# Reading a nanobody interface with a DUF6883 protein

A phenylalanine on a loop presents its aromatic ring at the chosen site on the target, a bacterial DUF6883 domain-containing protein. The binder is a nanobody. Nothing here is measured: every structure and every effect on binding is a computed prediction.

Target sequence: MQLPNASAAIVDRAKLTDYCLNPEHPRGRHKARVFAAVLGLGPADADMLQRALIEAAQDYEAVPTGTNAFGELYTIDFPLSGPRGRATIRSNWIAPRGEKRPRFVTCYLREAESSTRLS

Starting nanobody: EVQLVESGGGLVQPGGSLTLSCAASGSISIIDTMAWYRQAPGKKRELVAGIPRDGGATYMDSVKGRFTISRDNAKNSVYLQMNSLRAEDTAVYYCAAMGLGELGPQYWGQGTLVTVSS

Modelled complex:
């Protein structure tokens, strides 16, 4: 299915610069190392990754993964190429109660599985 | 490595108001969402309201229109304005924080008691 209200999706740049691509974050540094090693992406690439996530929210299948107190949870897998290679990115999203706009939570490189484009 | 300290609880009459405050300290750059939970005697802890760093507050249905969550990022603080209080709002209220990239609370305060009684 498509992510609800996908065209209004929010990707907070800080989740990329301060977490997913941040080699100094206590927990996020593991994601950052993989982004750097496999794709050659670092904190300077946050704008490119943000745009890719916004585009993926509209262009790729959203798989419902459950609900929590904050809303409905989804994953979206999409391909991404960087200077060092290509990989499938798994992104996690939430559609919160009381707000219609889905929000990006986190992303990371996924082990080999297929992704599905809606077009 | 994140500490949360609540204040503002107390005894209030039905229909009254209280403001709860929670200050975060420590490794605050890792916090995304701050929230208030509550636990009444004999009940499970439940989300009351949450506010991510990118806006967009969430409320449980029974408090919509009566409670307002707000956040001051410069002070690393979150507030819960509670109006039109009812006896059913009596509970221990807990401040909670979710780190960047997490889906649920990782850090909790010690709680502050709110009693709504005449």
């Amino acid at each position: 299915m498509q992510l609800p209200n996908a065209s209004a999706a929010i990707v907070d740049r800080a989740k990329l610069t301060d977490y997913c691509l941040n080699p100094e974050h206590p927990r996020g540094r593991h994601k950052a190392r993989v982004f750097a090693a496999v794709l050659g992406l670092g904190p300077a690439d946050a704008d490119m990754l943000q745009r890719a996530l916004i585009e993926a929210a509209q262009d790729y299948e959203a798989v419902p993964t459950g609900t929590n107190a904050f809303g409905e949870l989804y994953t979206i897998d999409f391909p991404l190429s960087g200077p060092r290679g290509r990989a499938t990115i798994r992104s996690n999203w939430i559609a919160p109660r009381g707000e219609k706009r889905p929000r990006f939570v986190t992303c990371y490189l996924r082990e080999a599985e297929s992704s599905t484009r809606l077009s | 490595e994140v500490q949360l300290v609540e204040s503002g609880g107390g005894l209030v009459q039905p229909g009254g108001s209280l403001t709860l405050s929670c200050a975060a300290s420590g490794s605050i750059s890792i916090i995304d969402t701050m929230a208030w939970y509550r636990q009444a005697p004999g009940k499970k802890r439940e989300l009351v309201a949450g506010i991510p760093r990118d806006g967009g507050a969430t409320y449980m249905d029974s408090v919509k229109g009566r409670f307002t969550i707000s956040r001051d990022n410069a002070k690393n603080s979150v507030y819960l304005q509670m109006n039109s209080l009812r006896a059913e709002d009596t509970a221990v209220y807990y401040c909670a924080a979710m780190g960047l990239g997490e889906l649920g609370p990782q850090y909790w305060g010690q709680g502050t008691l709110v009693t709504v009684s005449s």

Numbering is sequential, not by an antibody scheme. Every replacement is made in the incumbent, the best nanobody so far.

## CDR3 and the acidic residues of CDR1 and CDR2

Binder Gly101 grazes target Tyr19, Val105 and Thr106, while binder Leu103 rests on target Leu73 and Val105, its backbone hydrogen-bonding to Asn68. Does p.Gly101Glu with p.Leu103Ala reduce predicted affinity?

Prediction: Yes, it reduces it. No reliable pose emerges. Added charge or lost hydrophobic bulk could be responsible.

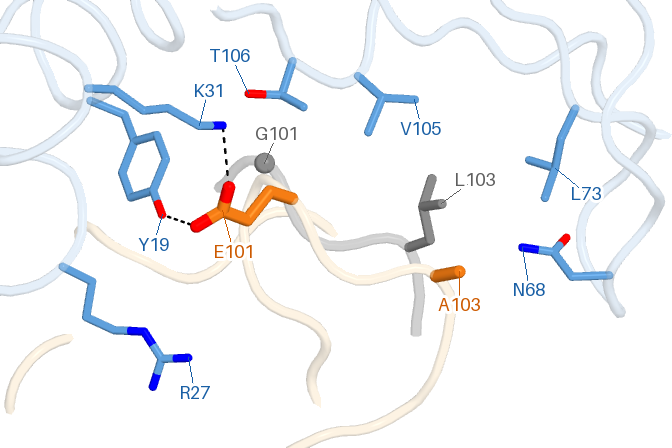
Replacements p.Gly101Glu and p.Leu103Ala near target Tyr19, Leu73 and Val105, with old side chains gray, new ones orange and target residues blue. Each close-up shows one of several predicted models, with close polar atoms joined by dashes; the text counts only contacts that most of the models share.

Binder Asp54 lies against target Ile10 and the like-charged Asp12. Is p.Asp54Gly with p.Leu103Asp, at the leucine just described, a predicted gain-of-affinity change?

Prediction: No, it reduces affinity. The binding mode is uncertain. Aspartate probably suits the leucine's nonpolar patch poorly, though neither replacement is isolated.

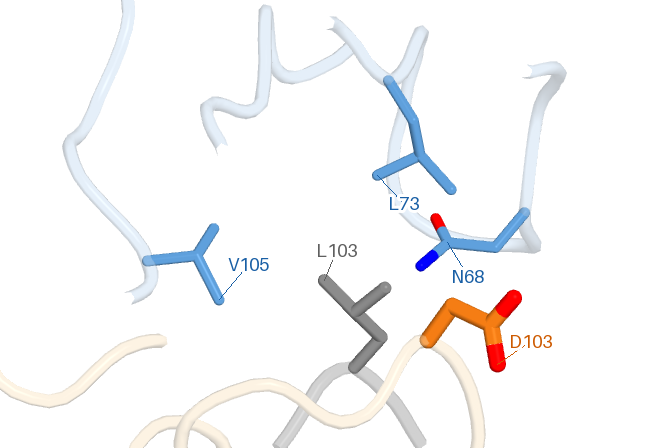
Replacement p.Leu103Asp beside target Asn68, Leu73 and Val105.

Binder Asp32 forms a salt bridge with target Lys15, close to Asp12. Is the p.Asp32Tyr variant an improvement over the incumbent?

Prediction: No, it is a step backward. The nanobody cannot be placed confidently. The salt bridge may be worth more than relief from the neighbouring negative charge.

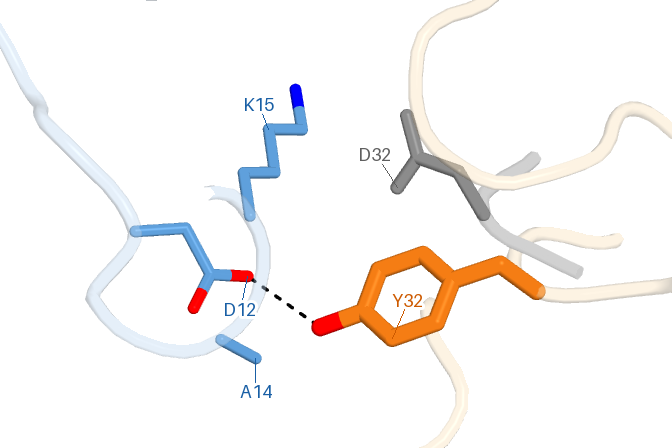
Replacement p.Asp32Tyr beside target Asp12 and Lys15.

## The target's helices

Binder Leu100 leans on target Lys15 and Tyr19. Does modelled binding rise after p.Leu100Tyr?

Prediction: No, it falls. No dependable pose is found, so a poor fit for the larger ring is only a guess.

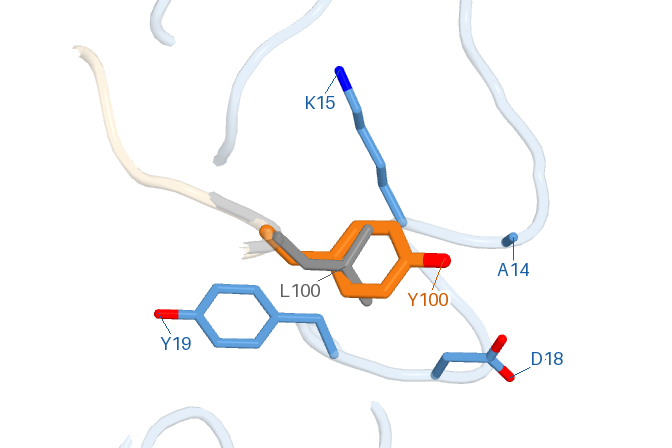
Replacement p.Leu100Tyr beside target Lys15 and Tyr19.

Binder Glu102 makes a salt bridge with target Arg27. Does the p.Glu102Met variant gain or lose predicted affinity?

Prediction: Neither; affinity is about conserved. Methionine lies against the arginine, perhaps compensating for the lost charge pair. The incumbent keeps glutamate.

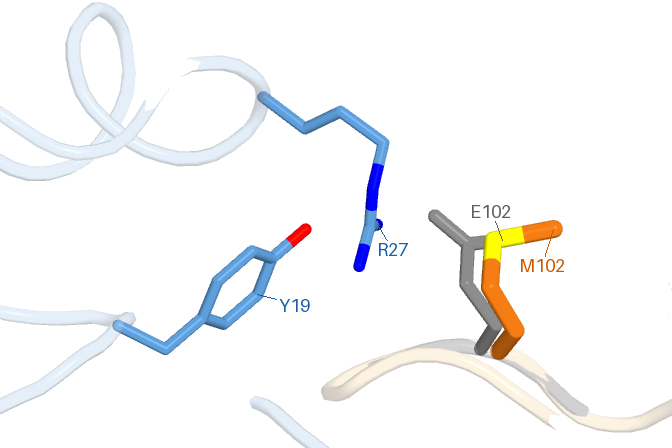
Replacement p.Glu102Met beside target Tyr19 and Arg27.

Binder Gly56 skims target Glu99. Does p.Gly56Arg reduce predicted affinity when paired with p.Leu100Gln at the helix contact?

Prediction: Yes, it reduces it. The pose is unresolved. Losing leucine's hydrophobic contact would fit both variants at position 100, but the arginine may also contribute.

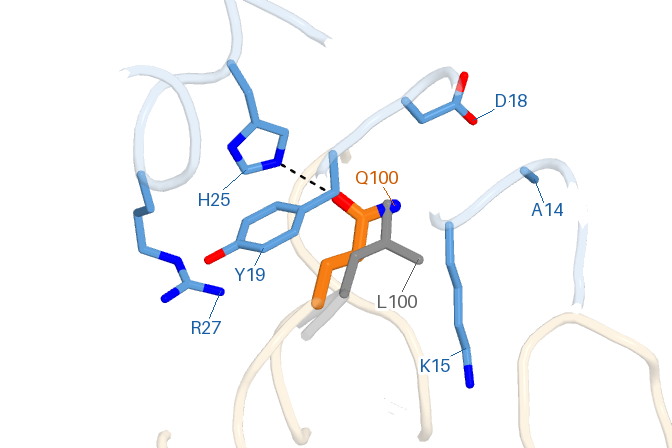
Replacement p.Leu100Gln beside target Lys15, Asp18 and Tyr19.

## CDR2 and the target's strands

Binder Pro52 sits against target Arg103. Is p.Pro52Tyr a predicted gain-of-affinity replacement?

Prediction: Yes, affinity improves greatly, and this variant becomes the incumbent. Tyrosine reaches target Pro96 as well as Arg103, and binder Asp54 no longer presses against target Asp12. Broader packing and less repulsion probably both help.

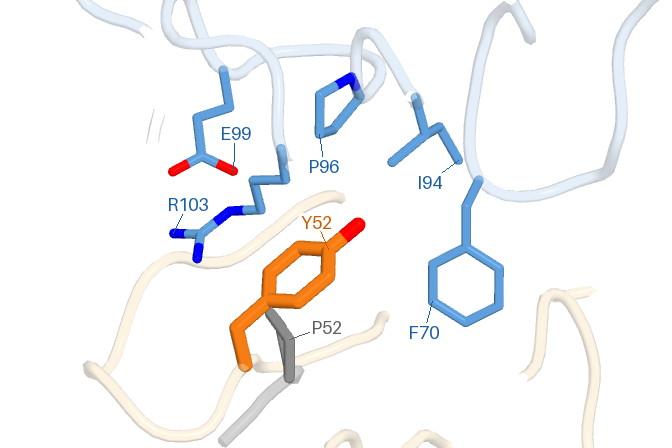
Replacement p.Pro52Tyr beside target Pro96 and Arg103.

Binder Tyr52 now spans target Pro96 and Arg103. Is the p.Tyr52Gln variant an improvement over the incumbent?

Prediction: No, it is a step backward. Glutamine retains only target Arg103. Binder Thr58 shifts from target Phe70 to Arg97, and CDR3 loses packing against target Asp18 and Arg27. The aromatic face apparently offers something a flexible amide cannot.

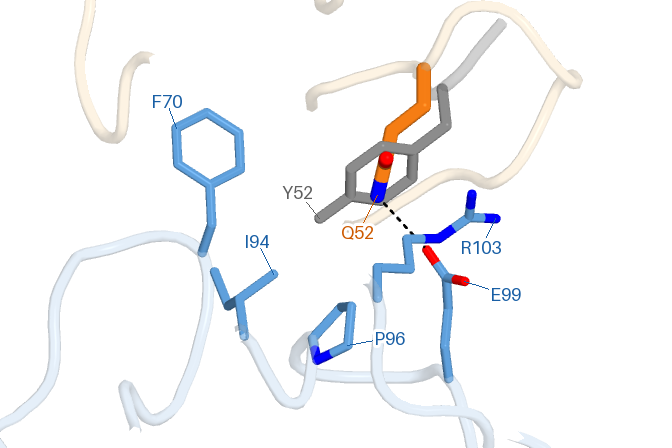
Replacement p.Tyr52Gln beside target Pro96 and Arg103.

## Around target Tyr19 and Phe70

Binder Gly101 only brushes target Tyr19, Val105 and Thr106. Does modelled binding rise after p.Gly101Leu?

Prediction: No, it falls sharply. Leucine engages target Tyr19 and Thr106, but its CDR3 neighbours lose packing against target Asp18, Arg27 and Leu73. The side chain seems to push the loop out of place.

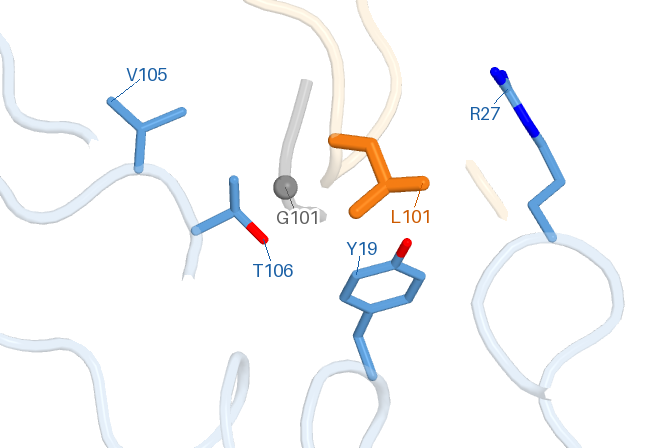
Replacement p.Gly101Leu beside target Tyr19 and Thr106.

Binder Ala35, in CDR1, just reaches target Phe70. Does the p.Ala35Met variant gain or lose predicted affinity?

Prediction: It loses affinity. Methionine meets the ring, while binder Glu102 loses packing against target Arg27. The longer side chain may disturb how the nanobody sits.

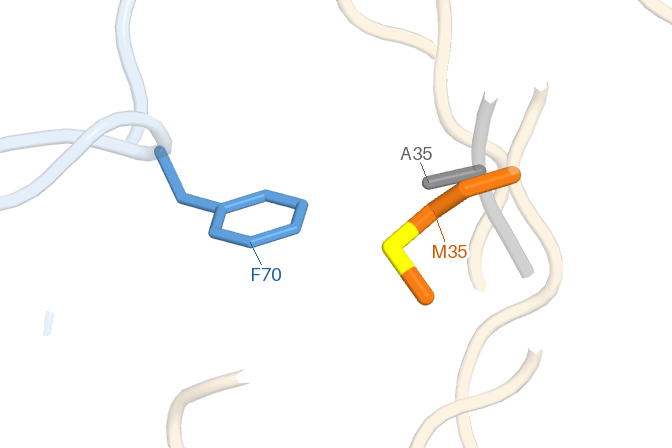
Replacement p.Ala35Met beside target Phe70.

Binder Thr33 in CDR1 and Met98 in CDR3 both contact target Phe70. Does p.Thr33Ile with p.Met98Val reduce predicted affinity?

Prediction: No, it raises it, and both replacements are carried forward. Both new residues contact the ring, joined by binder Ala35, while binder Thr58 leaves it and Glu102 loses packing against target Arg27. Compact, branched hydrophobic groups may fit the ring better, but neither earns the credit alone.

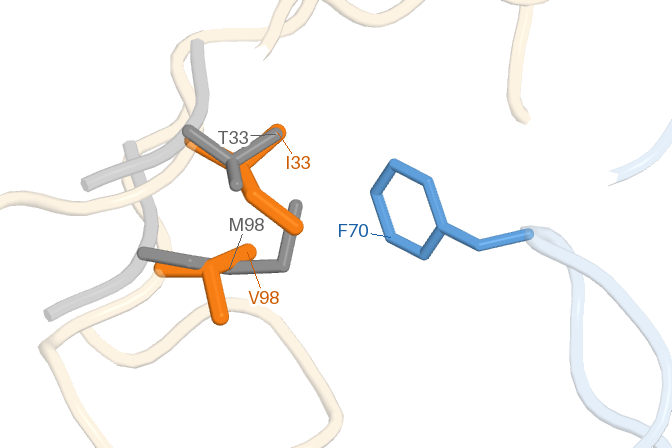
Replacements p.Thr33Ile and p.Met98Val beside target Phe70.

## The later residues of CDR3

Binder Glu102 retains its salt bridge to target Arg27, which binder Gln106 touches lightly. Is p.Glu102Leu with p.Gln106Asp a predicted gain-of-affinity change?

Prediction: No, it reduces affinity. Aspartate takes over the bridge, and leucine only grazes target Arg27 and Val105. The relocated bridge may be a poor substitute, although either replacement could cause the loss.

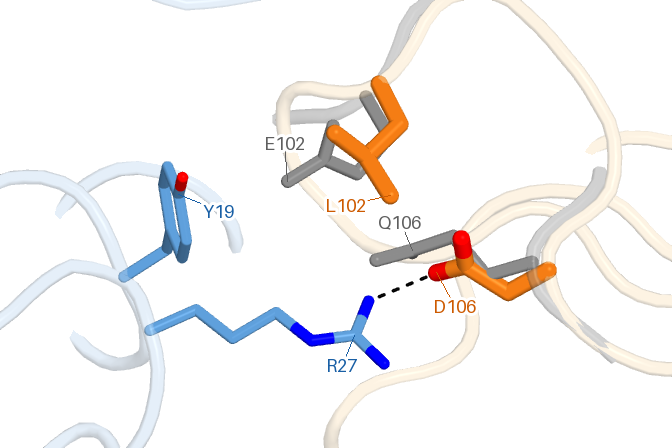
Replacements p.Glu102Leu and p.Gln106Asp beside target Tyr19 and Arg27.

Binder Gly104 has no consistent contact with the target. Is the p.Gly104Glu variant an improvement over the incumbent?

Prediction: Yes, an improvement, and it becomes the incumbent. Glutamate makes only a glancing contact with target Asn68, too little to explain the gain.

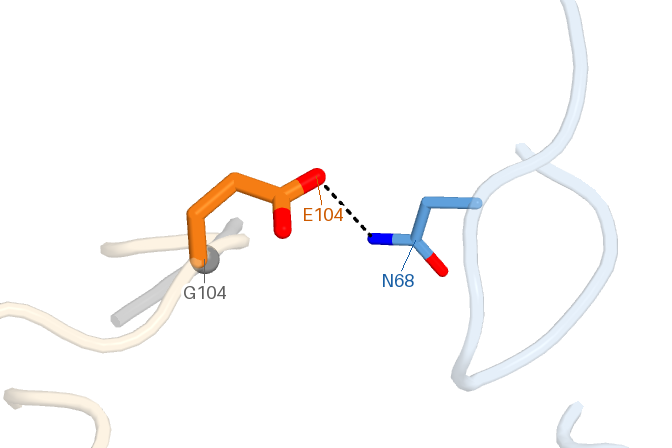
Replacement p.Gly104Glu beside target Asn68.

## Contacts from CDR1 and CDR2

Binder Ile33 rests on target Phe70, and binder Tyr52 on target Pro96 and Arg103. Does modelled binding rise after p.Ile33Thr with p.Tyr52Pro?

Prediction: No, it falls. Contact with target Pro96 disappears and binder Asp54 again crowds target Asp12. These changes probably outweigh a new salt bridge between binder Asp32 and target Arg103, though the threonine's share is unknown.

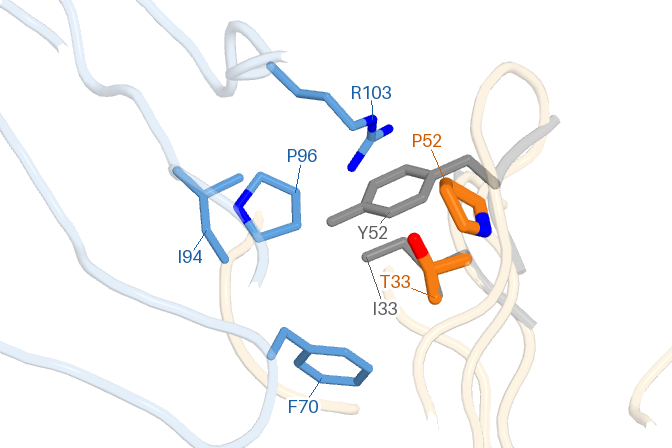
Replacements p.Tyr52Pro and p.Ile33Thr beside target Phe70, Pro96 and Arg103.

Binder Arg53 forms a salt bridge with target Asp12. Does the p.Arg53Lys variant gain or lose predicted affinity?

Prediction: Neither; affinity is roughly conserved, and arginine stays. Lysine finds no lasting partner, suggesting that this bridge contributes little.

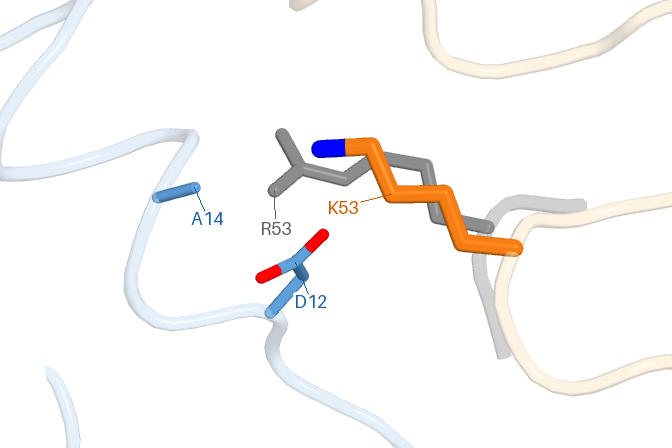
Replacement p.Arg53Lys beside target Asp12 and Ala14.

## Contacts from CDR3 and CDR2

Binder Gly101 still skims target Tyr19, Val105 and Thr106. Does p.Gly101Met reduce predicted affinity?

Prediction: Yes, it reduces it greatly, even though methionine contacts target Lys15, Tyr19, Cys20 and Thr106. Those contacts do not explain the loss. Together with the leucine result, it suggests that the loop needs glycine's small size or backbone freedom.

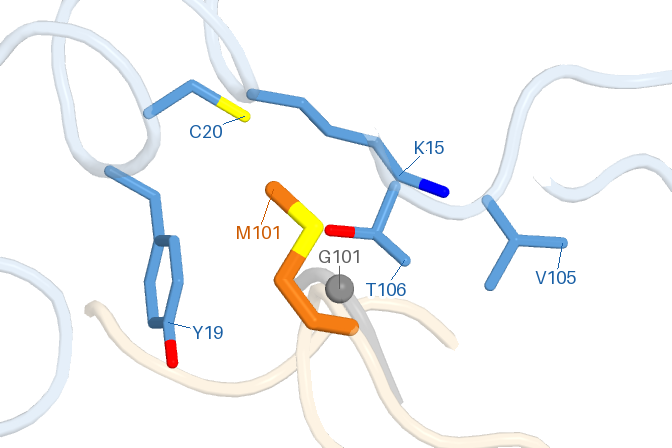
Replacement p.Gly101Met beside target Lys15, Tyr19, Cys20 and Thr106.

Binder Thr58 hydrogen-bonds to the backbone of target Arg97. Is p.Thr58Gln a predicted gain-of-affinity replacement?

Prediction: No, affinity is essentially unchanged, so threonine stays. Glutamine lies against target Phe70 and hydrogen-bonds to its backbone instead, apparently an even trade.

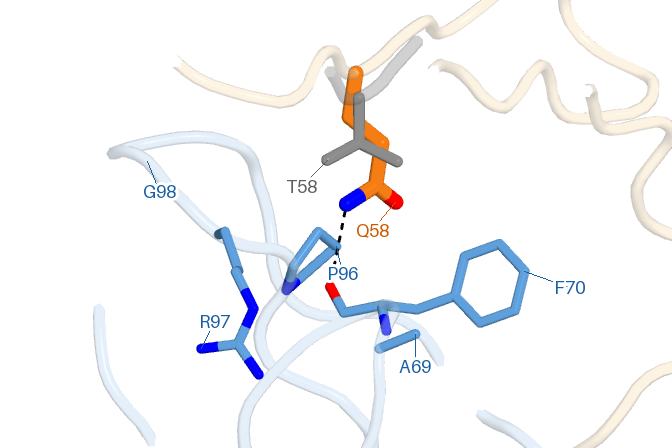
Replacement p.Thr58Gln beside target Phe70 and Arg97.

Binder Gln106 now hydrogen-bonds to target Arg27. Is the p.Gln106Asn variant an improvement over the incumbent?

Prediction: No, it is on par, and glutamine stays. The shorter asparagine scarcely reaches the arginine, so that bond seems dispensable.

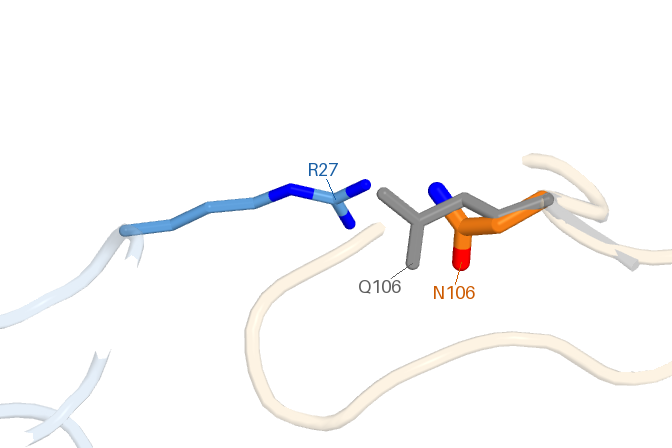
Replacement p.Gln106Asn beside target Arg27.

## What the target wants from a binder

The best design carries p.Thr33Ile, p.Pro52Tyr, p.Met98Val and p.Gly104Glu. It is predicted to bind far better than the starting nanobody, with moderate confidence in the modelled interface.

Final sequence: EVQLVESGGGLVQPGGSLTLSCAASGSISIIDIMAWYRQAPGKKRELVAGIYRDGGATYMDSVKGRFTISRDNAKNSVYLQMNSLRAEDTAVYYCAAVGLGELEPQYWGQGTLVTVSS

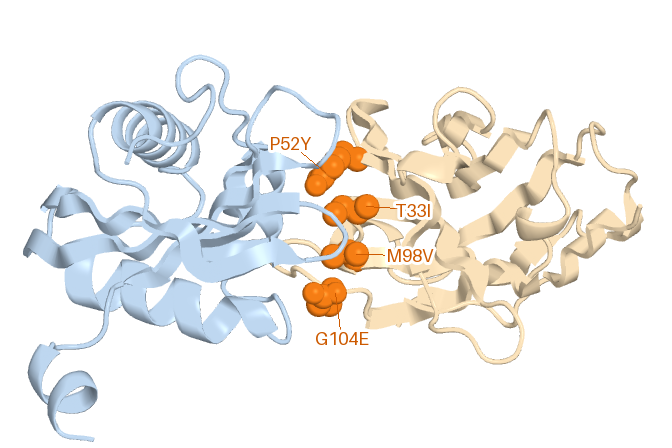
The final complex, with the target pale blue, the binder pale orange and side chains that differ from the start as orange spheres.

The predictions favor tyrosine at binder position 52, against target Pro96 and Arg103, and a hydrophobic cluster of binder Ile33, Ala35, Leu47 and Val98 around target Phe70. They support keeping binder Asp32 and Leu100 against target Lys15 and, on evidence from paired replacements only, binder Leu103 on target Leu73 and Val105. Binder Glu104 is favored for reasons that remain unclear.

Binder positions 53, 58, 102 and 106 each tolerate the single replacement tried. The predictions argue against enlarging binder Ala35 and, above all, against replacing binder Gly101, where extra contacts come with much weaker computed binding.